Mutating a nanobody against a Nocardia YbaB/EbfC family protein

The target, a YbaB/EbfC DNA-binding family protein from Nocardia: MDDFAKAVTDFQAKMADLTRIQEERTQLVGVGTASRRRVRVTVNADGIAVDITFAGDIGALGFAEIAAAVTEASRAAVLDVAGKSTALMGATILEQQAPPPMDDLLATIRGLRDQLG

The starting nanobody: QVQLVESGGGLVQPGGSLRLSCAASGFPFHLTMMNWVRQPPGKGLEWVSDIQGGSGYTTYVDSVEGRFTIIRDNDKKMVYLQMTSLKTEDTAVYYCAKDTGKGADRNFPHEGQGTQVTVSS

Backbone model:
């Protein structure tokens, strides 16, 4: 019974961590700039643009230059959020270590089955 | 609270090298784009370089490209500016600045006192 309770508690803690990390991941944004910071793009965790802003001197650029800068800034923003997501998931893997030992899981299952008897 | 502490400045001859450091605290550094800006004598702030938090992607103003390298260390919460082939026009007070989260902001509110770089014969 003490082994069962510990295994359940350990599993619940791991699940809570995964839920927290997923919530943190979905709130990440990526930011990219281009043309000496005259264009700034923000994307959400899925890479969808949620904001595009221009510096006051954007009028010195032609439309083709502005389009290229938005494209460049958008790519940088997507790479930014991807990098942040990867780092967040990597830290989670290290914190959680290896998956729970199978012997502990099997002991937990046997304990639960005995209680139902 | 946000704290940015610049160091590593000094007097150097033209053609010389210098490495600036910025110690950061009080914000999620690994998620934050960081910048170097500078203020030459009697002039306003000029943007020099930035580095992305997530990707490490870097950009530079044309006049320093190929000579300066911006570097970050997320574990130590440090930003560096490695400067080589220094010129007299690089003389300035250098500040690190975090991205404000607002627009294409060209007014960089700096938090630190900066570090003086003087390039002179």
């Amino acid at each position: 019974m003490d082994d069962f309770a510990k295994a359940v508690t350990d599993f619940q803690a791991k699940m809570a961590d995964l839920t927290r990390i997923q919530e943190e991941r979905t709130q990440l944004v990526g930011v990219g700039t281009a043309s000496r910071r005259r264009v700034r793009v923000t994307v959400n965790a899925d890479g969808i643009a949620v904001d595009i802003t221009f510096a006051g001197d954007i009028g010195a650029l032609g439309f083709a230059e502005i389009a290229a800068a938005v494209t460049e800034a958008s790519r940088a923003a997507v790479l930014d959020v991807a990098g942040k997501s990867t780092a967040l998931m990597g830290a989670t893997i290290l914190e959680q270590q290896a998956p729970p030992p199978m012997d502990d899981l099997l002991a937990t299952i046997r304990g639960l089955r005995d209680q139902l008897g | 609270q946000v704290q940015l502490v610049e160091s590593g400045g000094g007097l150097v001859q033209p053609g010389g090298s210098l490495r600036l450091s910025c110690a950061a605290s009080g914000f999620p550094f690994h998620l934050t784009m960081m910048n170097w800006v500078r203020q030459p004598p009697g002039k306003g702030l000029e943007w020099v370089s930035d580095i992305q938090g997530g990707s490490g992607y870097t950009t530079y103003v044309d006049s320093v490209e190929g000579r300066f390298t911006i570097i970050r260390d997320n574990d130590k919460k440090m930003v560096y500016l490695q400067m080589t082939s220094l010129k007299t026009e690089d003389t300035a007070v250098y500040y690190c600045a975090k991205d404000t989260g607002k627009g294409a902001d060209r007014n960089f509110p700096h938090e630190g006192q900066g570090t003086q770089v003087t390039v002179s014969s």

The target site spans strands carrying Val31, Thr33, Arg40 and Thr53, a loop with Arg36 and Arg37, and a helical face running from Glu72 through Asp80 to Lys84. Residues are numbered sequentially along each chain, not by an antibody scheme. All structures and shifts in binding described here come from computation, and none has been checked by experiment. Each candidate is made from, and compared with, the best binder so far, called the incumbent.

1. What does shortening a binder amide with Gln52Asn do? Result: The mutation is predicted to be helpful, and this candidate becomes the incumbent. Both side chains rest against target Asp80, but the hydrogen bond moves from the backbone of target Val31 to that of Ala76. Binder Gly53 and Thr59 gain hydrogen bonds to target Asp80 and Thr33 respectively, suggesting that the shorter amide seats its loop better against the helix.

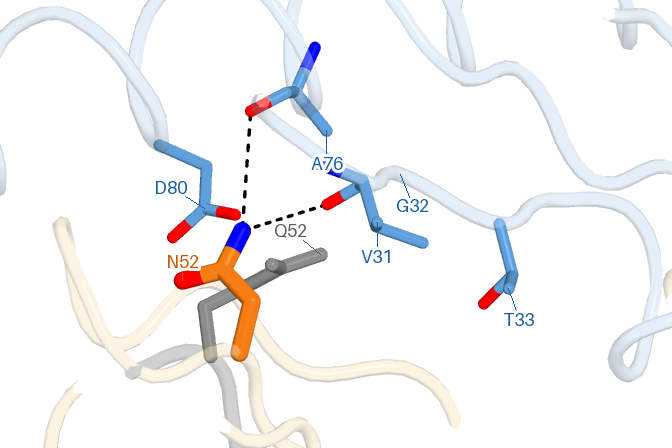
Gln52Asn near target Val31, Ala76 and Asp80, with the old side chain gray, the new one orange and target residues blue. Throughout, dashed lines are the polar contacts of just the one model drawn; the description keeps to bonds found in a majority of the models.

2. How do Pro28Thr, Thr32Tyr and Tyr57Arg fare together? Result: They are predicted to be harmful. Binder positions 28 and 32 make no lasting contact before or after. Arg57 replaces tyrosine's hydrogen bond to target Glu72 with a salt bridge and bonds to the backbone of target Thr33. Losing the hydrogen bonds from binder Gly53 and Thr59 may outweigh this, though no single mutation can be blamed.

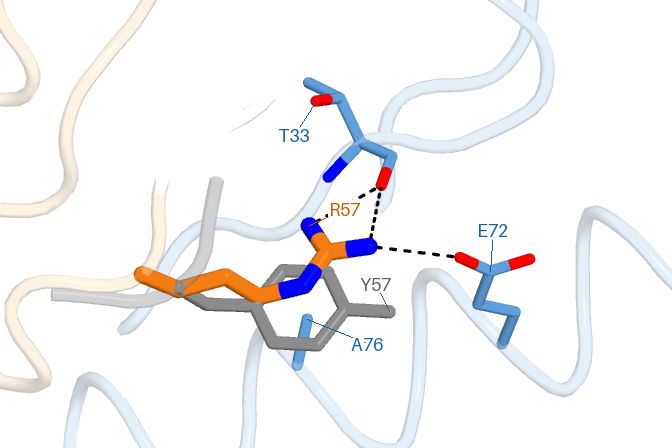
Tyr57Arg beside target Thr33, Glu72 and Ala76.

3. What happens when Asp99Tyr trades an acid for a ring? Result: This is predicted to be very harmful. Asp99 forms salt bridges with target Arg37 and Arg40, whereas the tyrosine candidate cannot be placed reliably on the target. A bulky, neutral ring probably suits this positive patch poorly.

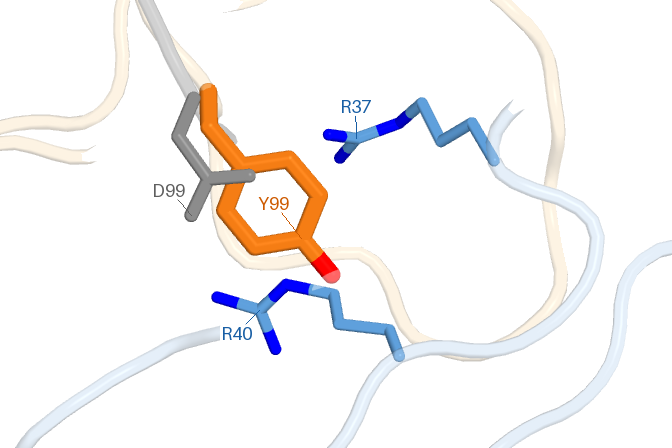
Asp99Tyr laid onto the earlier pose, with target Arg37 and Arg40.

4. Does Ala104Pro make a difference? Result: It is predicted to be harmless but no improvement, so the incumbent stays. Proline lies against target Thr53, Phe54 and Ala55 without alanine's backbone hydrogen bond to Thr53. Binder Asp105 gains a backbone bond to target Arg37 while binder Thr59 and Asp62 lose contacts, so the changes may cancel.

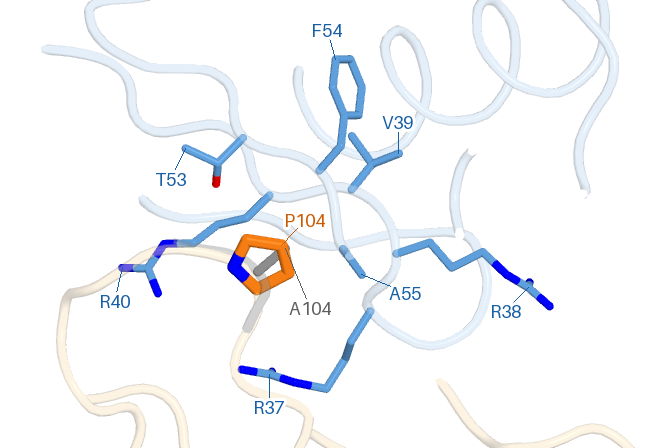
Ala104Pro with target Arg37, Thr53, Phe54 and Ala55.

5. What comes of adding a methyl group with Gly53Ala? Result: The addition is predicted to be helpful, and Ala53 joins Asn52 in the incumbent. Its backbone hydrogen bond to target Asp80 is unchanged, so the contacts do not explain the gain. Alanine, being less flexible than glycine, may steady the loop.

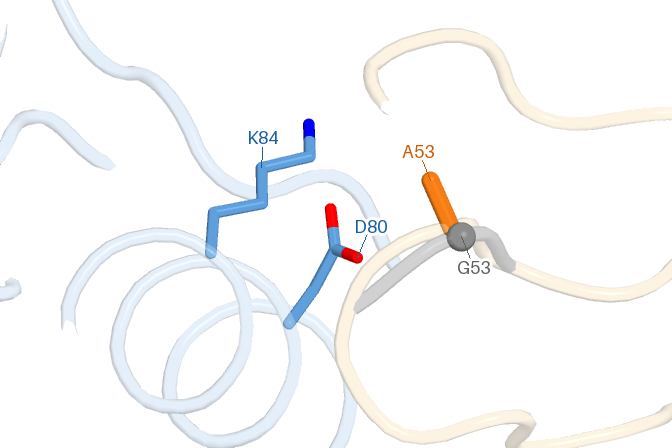
Gly53Ala near target Asp80 and Lys84.

6. How does the much larger side chain of Ala104Trp fare? Result: Here it is predicted to be harmful. Alanine's contacts with target Thr53, Phe54 and Ala55 give way to packing against Arg37 alone, and binder Arg106 loses its hold on target Arg36 and Arg37. In this setting, the ring seems to disrupt more than it adds.

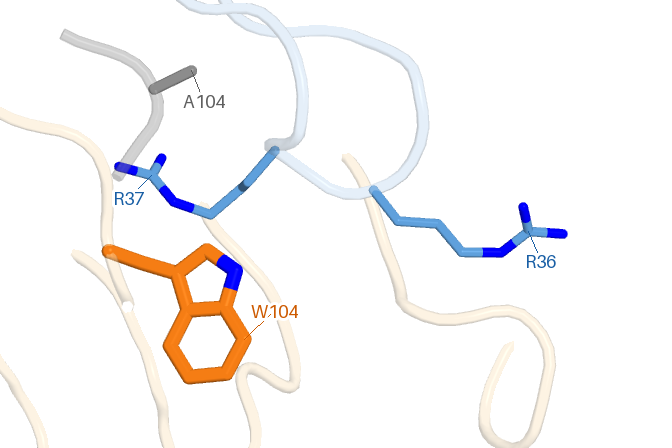
Ala104Trp by target Arg36 and Arg37, with the old binder laid onto the new pose.

7. What if Asn52Asp turns the amide into an acid? Result: The prediction is that this is very harmful. The hydrogen bond to the backbone of target Ala76 disappears and the binder sits differently, with Asp52 touching target Val31 and pairing with Lys84. The new charge also lies near target Asp80, and repulsion between the acids is a likely cause.

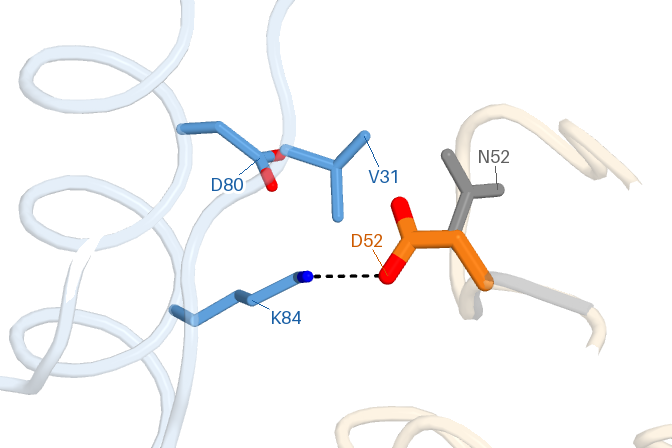
Asn52Asp with target Val31, Asp80 and Lys84, the old binder overlaid on the new pose.

8. What is the effect of Arg106Tyr? Result: Predicted to be harmless, it brings no gain and is not kept. Arginine bonds to the backbone of target Arg36, leans on target Arg37 and forms a salt bridge with target Asp57, while tyrosine finds no stable partner. Those interactions apparently contribute little overall.

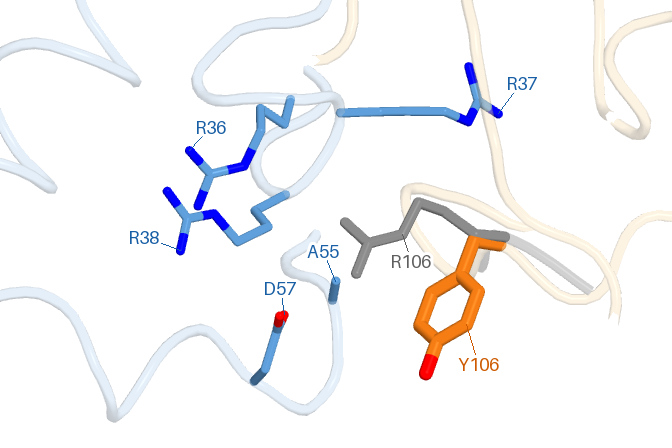
Arg106Tyr near target Arg36, Arg37 and Asp57.

9. What do Asn35Glu, Tyr57Arg and Ala104Trp do in combination? Result: The set is predicted to be about neutral, leaving the incumbent in place. Glu35 turns a hydrogen bond with target Arg37 into a salt bridge, Arg57 pairs with target Glu72, and Trp104 meets target Arg37, Arg40 and Ala55 while leaving Thr53 and Phe54. Binder Asn52 and Ala53 lose their hydrogen bonds to the helix, which may offset the gains.

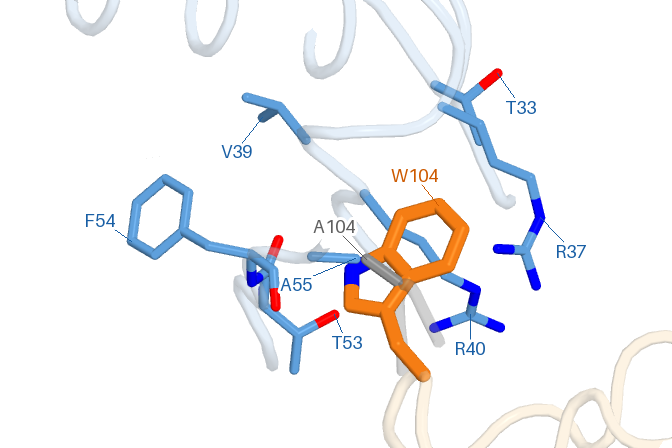
Ala104Trp among target Arg37, Arg40, Thr53 and Ala55.

10. How does a candidate with Tyr57Ile, Gly101Asp and Phe108Tyr compare? Result: This trio is predicted to be harmful. Asp101 gains a salt bridge to target Arg40, and Tyr108 adds a hydrogen bond to target Arg37. However, Ile57 touches target Leu79 instead of Glu72 and Ala76, and binder Asn52 and Ala53 again lose their bonds to the helix. The losses there plausibly dominate.

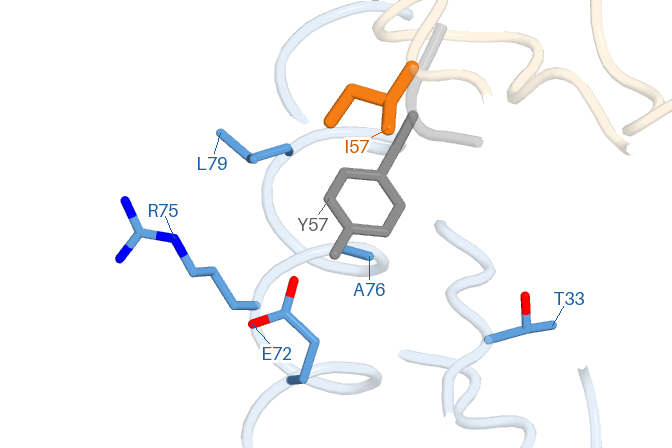
Tyr57Ile beside target Glu72, Ala76 and Leu79.

11. What follows from Met33Trp, Gly101Asp and Ala104Glu? Result: Together they are predicted to be very harmful. No trustworthy arrangement of the complex emerges, so there are no new contacts to interpret. Tryptophan might crowd the spot where Met33 rests on target Val31 and Thr33, but either new acid could also be responsible.

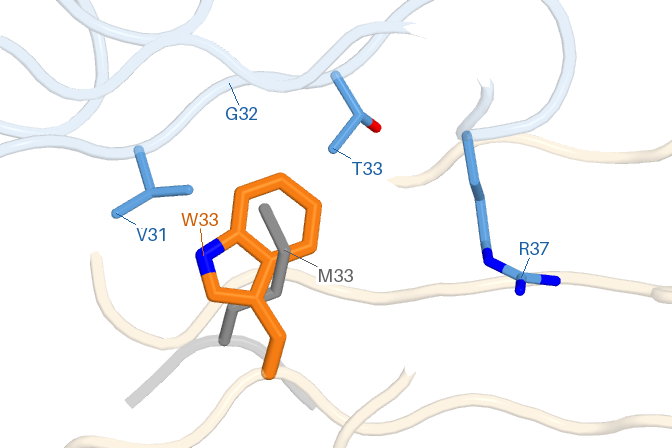
Met33Trp with target Val31, Thr33 and Arg37.

12. What about Asn35Glu, Thr100Pro and Ala104Trp? Result: The combination is predicted to be helpful, and all three enter the incumbent. Glu35 forms a salt bridge with target Arg37 as binder Asp50 and Asp99 lose theirs to it. Trp104 spreads across target Thr33, Arg37, Arg38, Val39, Arg40, Thr53 and Ala55, with a backbone hydrogen bond to Arg37. Pro100, like the threonine before it, has no persistent contact, but may shape the loop to seat the ring. That would fit candidates 6 and 9, where tryptophan without this proline reaches less of the surface.

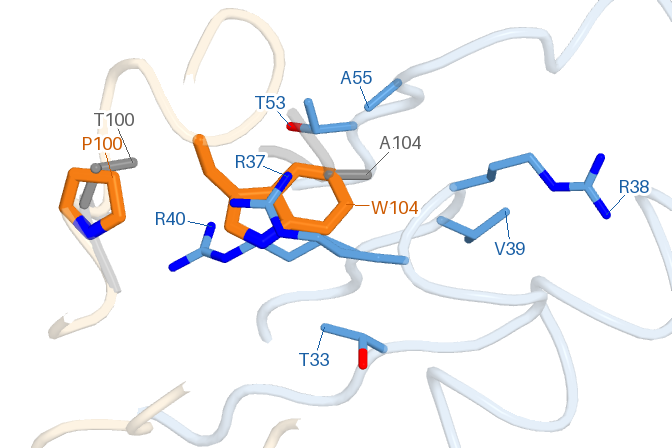
Ala104Trp and Thr100Pro near target Thr33, Arg37, Arg40 and Thr53, with the old binder laid onto the new pose.

13. Where do Asp99Ser, Gly101Ser and Phe108Asp lead? Result: They are predicted to be very harmful. Ser99 offers target Arg40 a hydrogen bond in place of a salt bridge, and position 101 still only grazes that arginine. Asp108 gives up the packing against target Arg37, and binder Trp104 loses part of its hold. The changes at 99 and 108 may both contribute.

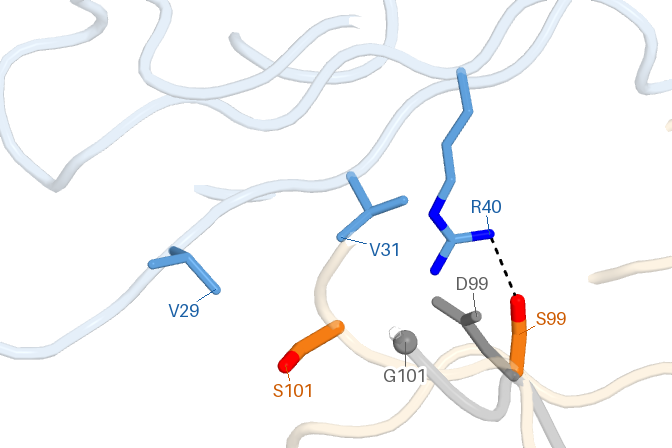
Asp99Ser and Gly101Ser near target Val29, Val31 and Arg40.

14. What does Phe108Thr do by itself? Result: The mutation is predicted to be harmful. Threonine does not maintain phenylalanine's contact with target Arg37, and binder Trp104 loses its packing against target Thr33 and its backbone bond to Arg37. Binder Asp50 and Asp99 regain salt bridges to that arginine, apparently without making up the loss.

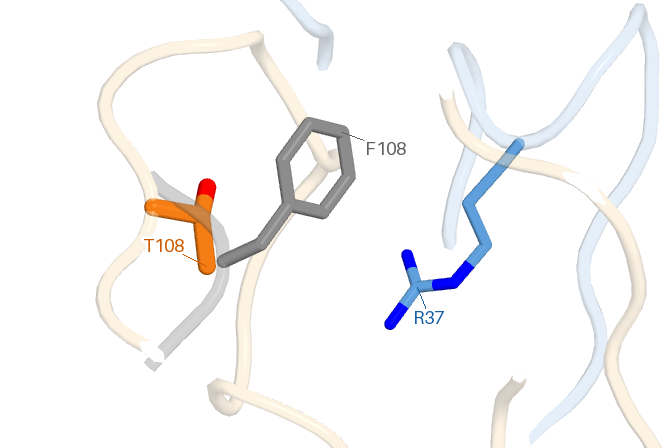
Phe108Thr beside target Arg37.

15. And the longer polar side chain of Phe108Gln? Result: This one is predicted to be very harmful. Glutamine also fails to stay against target Arg37, and binder Trp104 loses the same contacts, plus target Arg38. The phenyl ring may hold the arginine where the tryptophan can engage it.

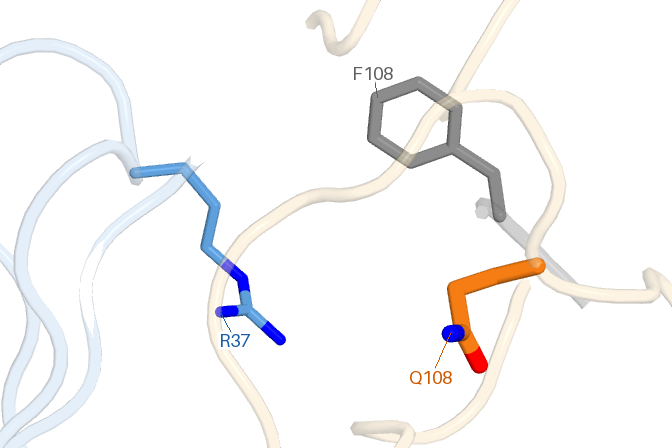
Phe108Gln beside target Arg37.

16. How do Leu31Ile, Asp105Phe and Asn107Asp affect the design? Result: As a group they are predicted to be harmful. Ile31 retains the contacts with target Lys84, Phe105 retains those with target Thr53 and Ala55, and Asp107 loses only a glancing touch on target Arg37. These small differences do not explain the outcome.

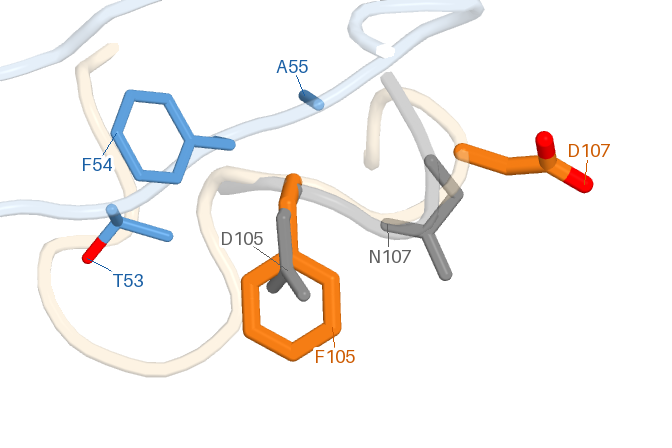
Asp105Phe and Asn107Asp with target Thr53, Phe54 and Ala55.

17. What happens when Trp104Met swaps the ring for a flexible chain? Result: The swap is predicted to be very harmful. Of tryptophan's broad footprint, methionine keeps only target Ala55, and binder Asp62 and Asp105 lose packing too. A wide, flat side chain appears to anchor this version of the loop.

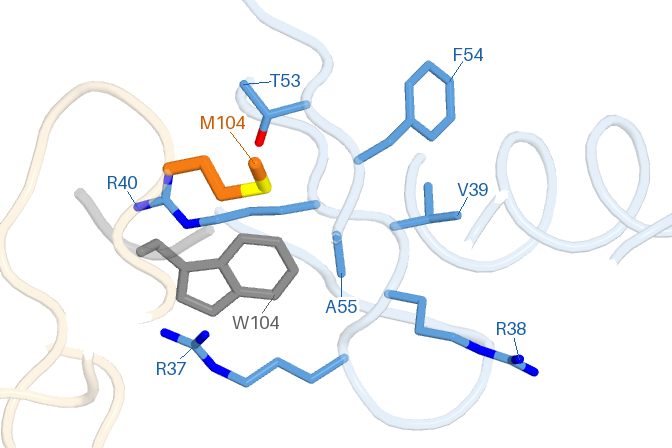
Trp104Met among target Arg37, Arg40, Thr53 and Ala55.

The best design overall is candidate 12, carrying Asn35Glu, Gln52Asn, Gly53Ala, Thr100Pro and Ala104Trp. It is predicted to be far better than the starting nanobody, and its interface is modelled with confidence.

Its sequence: QVQLVESGGGLVQPGGSLRLSCAASGFPFHLTMMEWVRQPPGKGLEWVSDINAGSGYTTYVDSVEGRFTIIRDNDKKMVYLQMTSLKTEDTAVYYCAKDPGKGWDRNFPHEGQGTQVTVSS

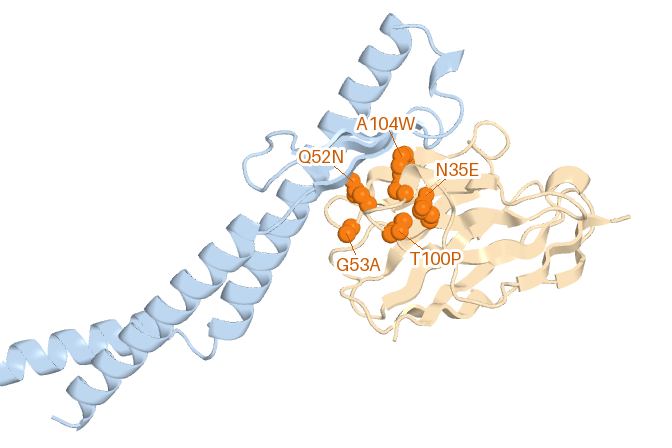
The final complex, with the target pale blue, the binder pale orange and side chains that differ from the start as orange spheres.

What does this target want from a binder? Around its arginines, the predictions favor acids alongside aromatic rings. Binder Glu35, Asp62 and Asp99 pair with target Arg37, Arg36 and Arg40 respectively, while binder Trp47 and Phe108 lie against Arg37. Binder Trp104 covers the neighbouring strands, and is favored in company with Glu35 and Pro100 but not alone.

Along the helix, the predictions favor a short neutral amide at binder position 52 and alanine at 53, with backbone hydrogen bonds to target Asp80. Binder Tyr57 and Leu31 engage target Glu72 and Lys84 on either side, and binder Met33 rests on the nearby strand.

They disfavor an acid at binder position 52, tyrosine in place of the acid at 99, polar non-aromatic side chains at 108, and methionine in place of a well-seated Trp104. Added salt bridges bring no predicted gain in the candidates that also lose hydrogen bonds to the helix.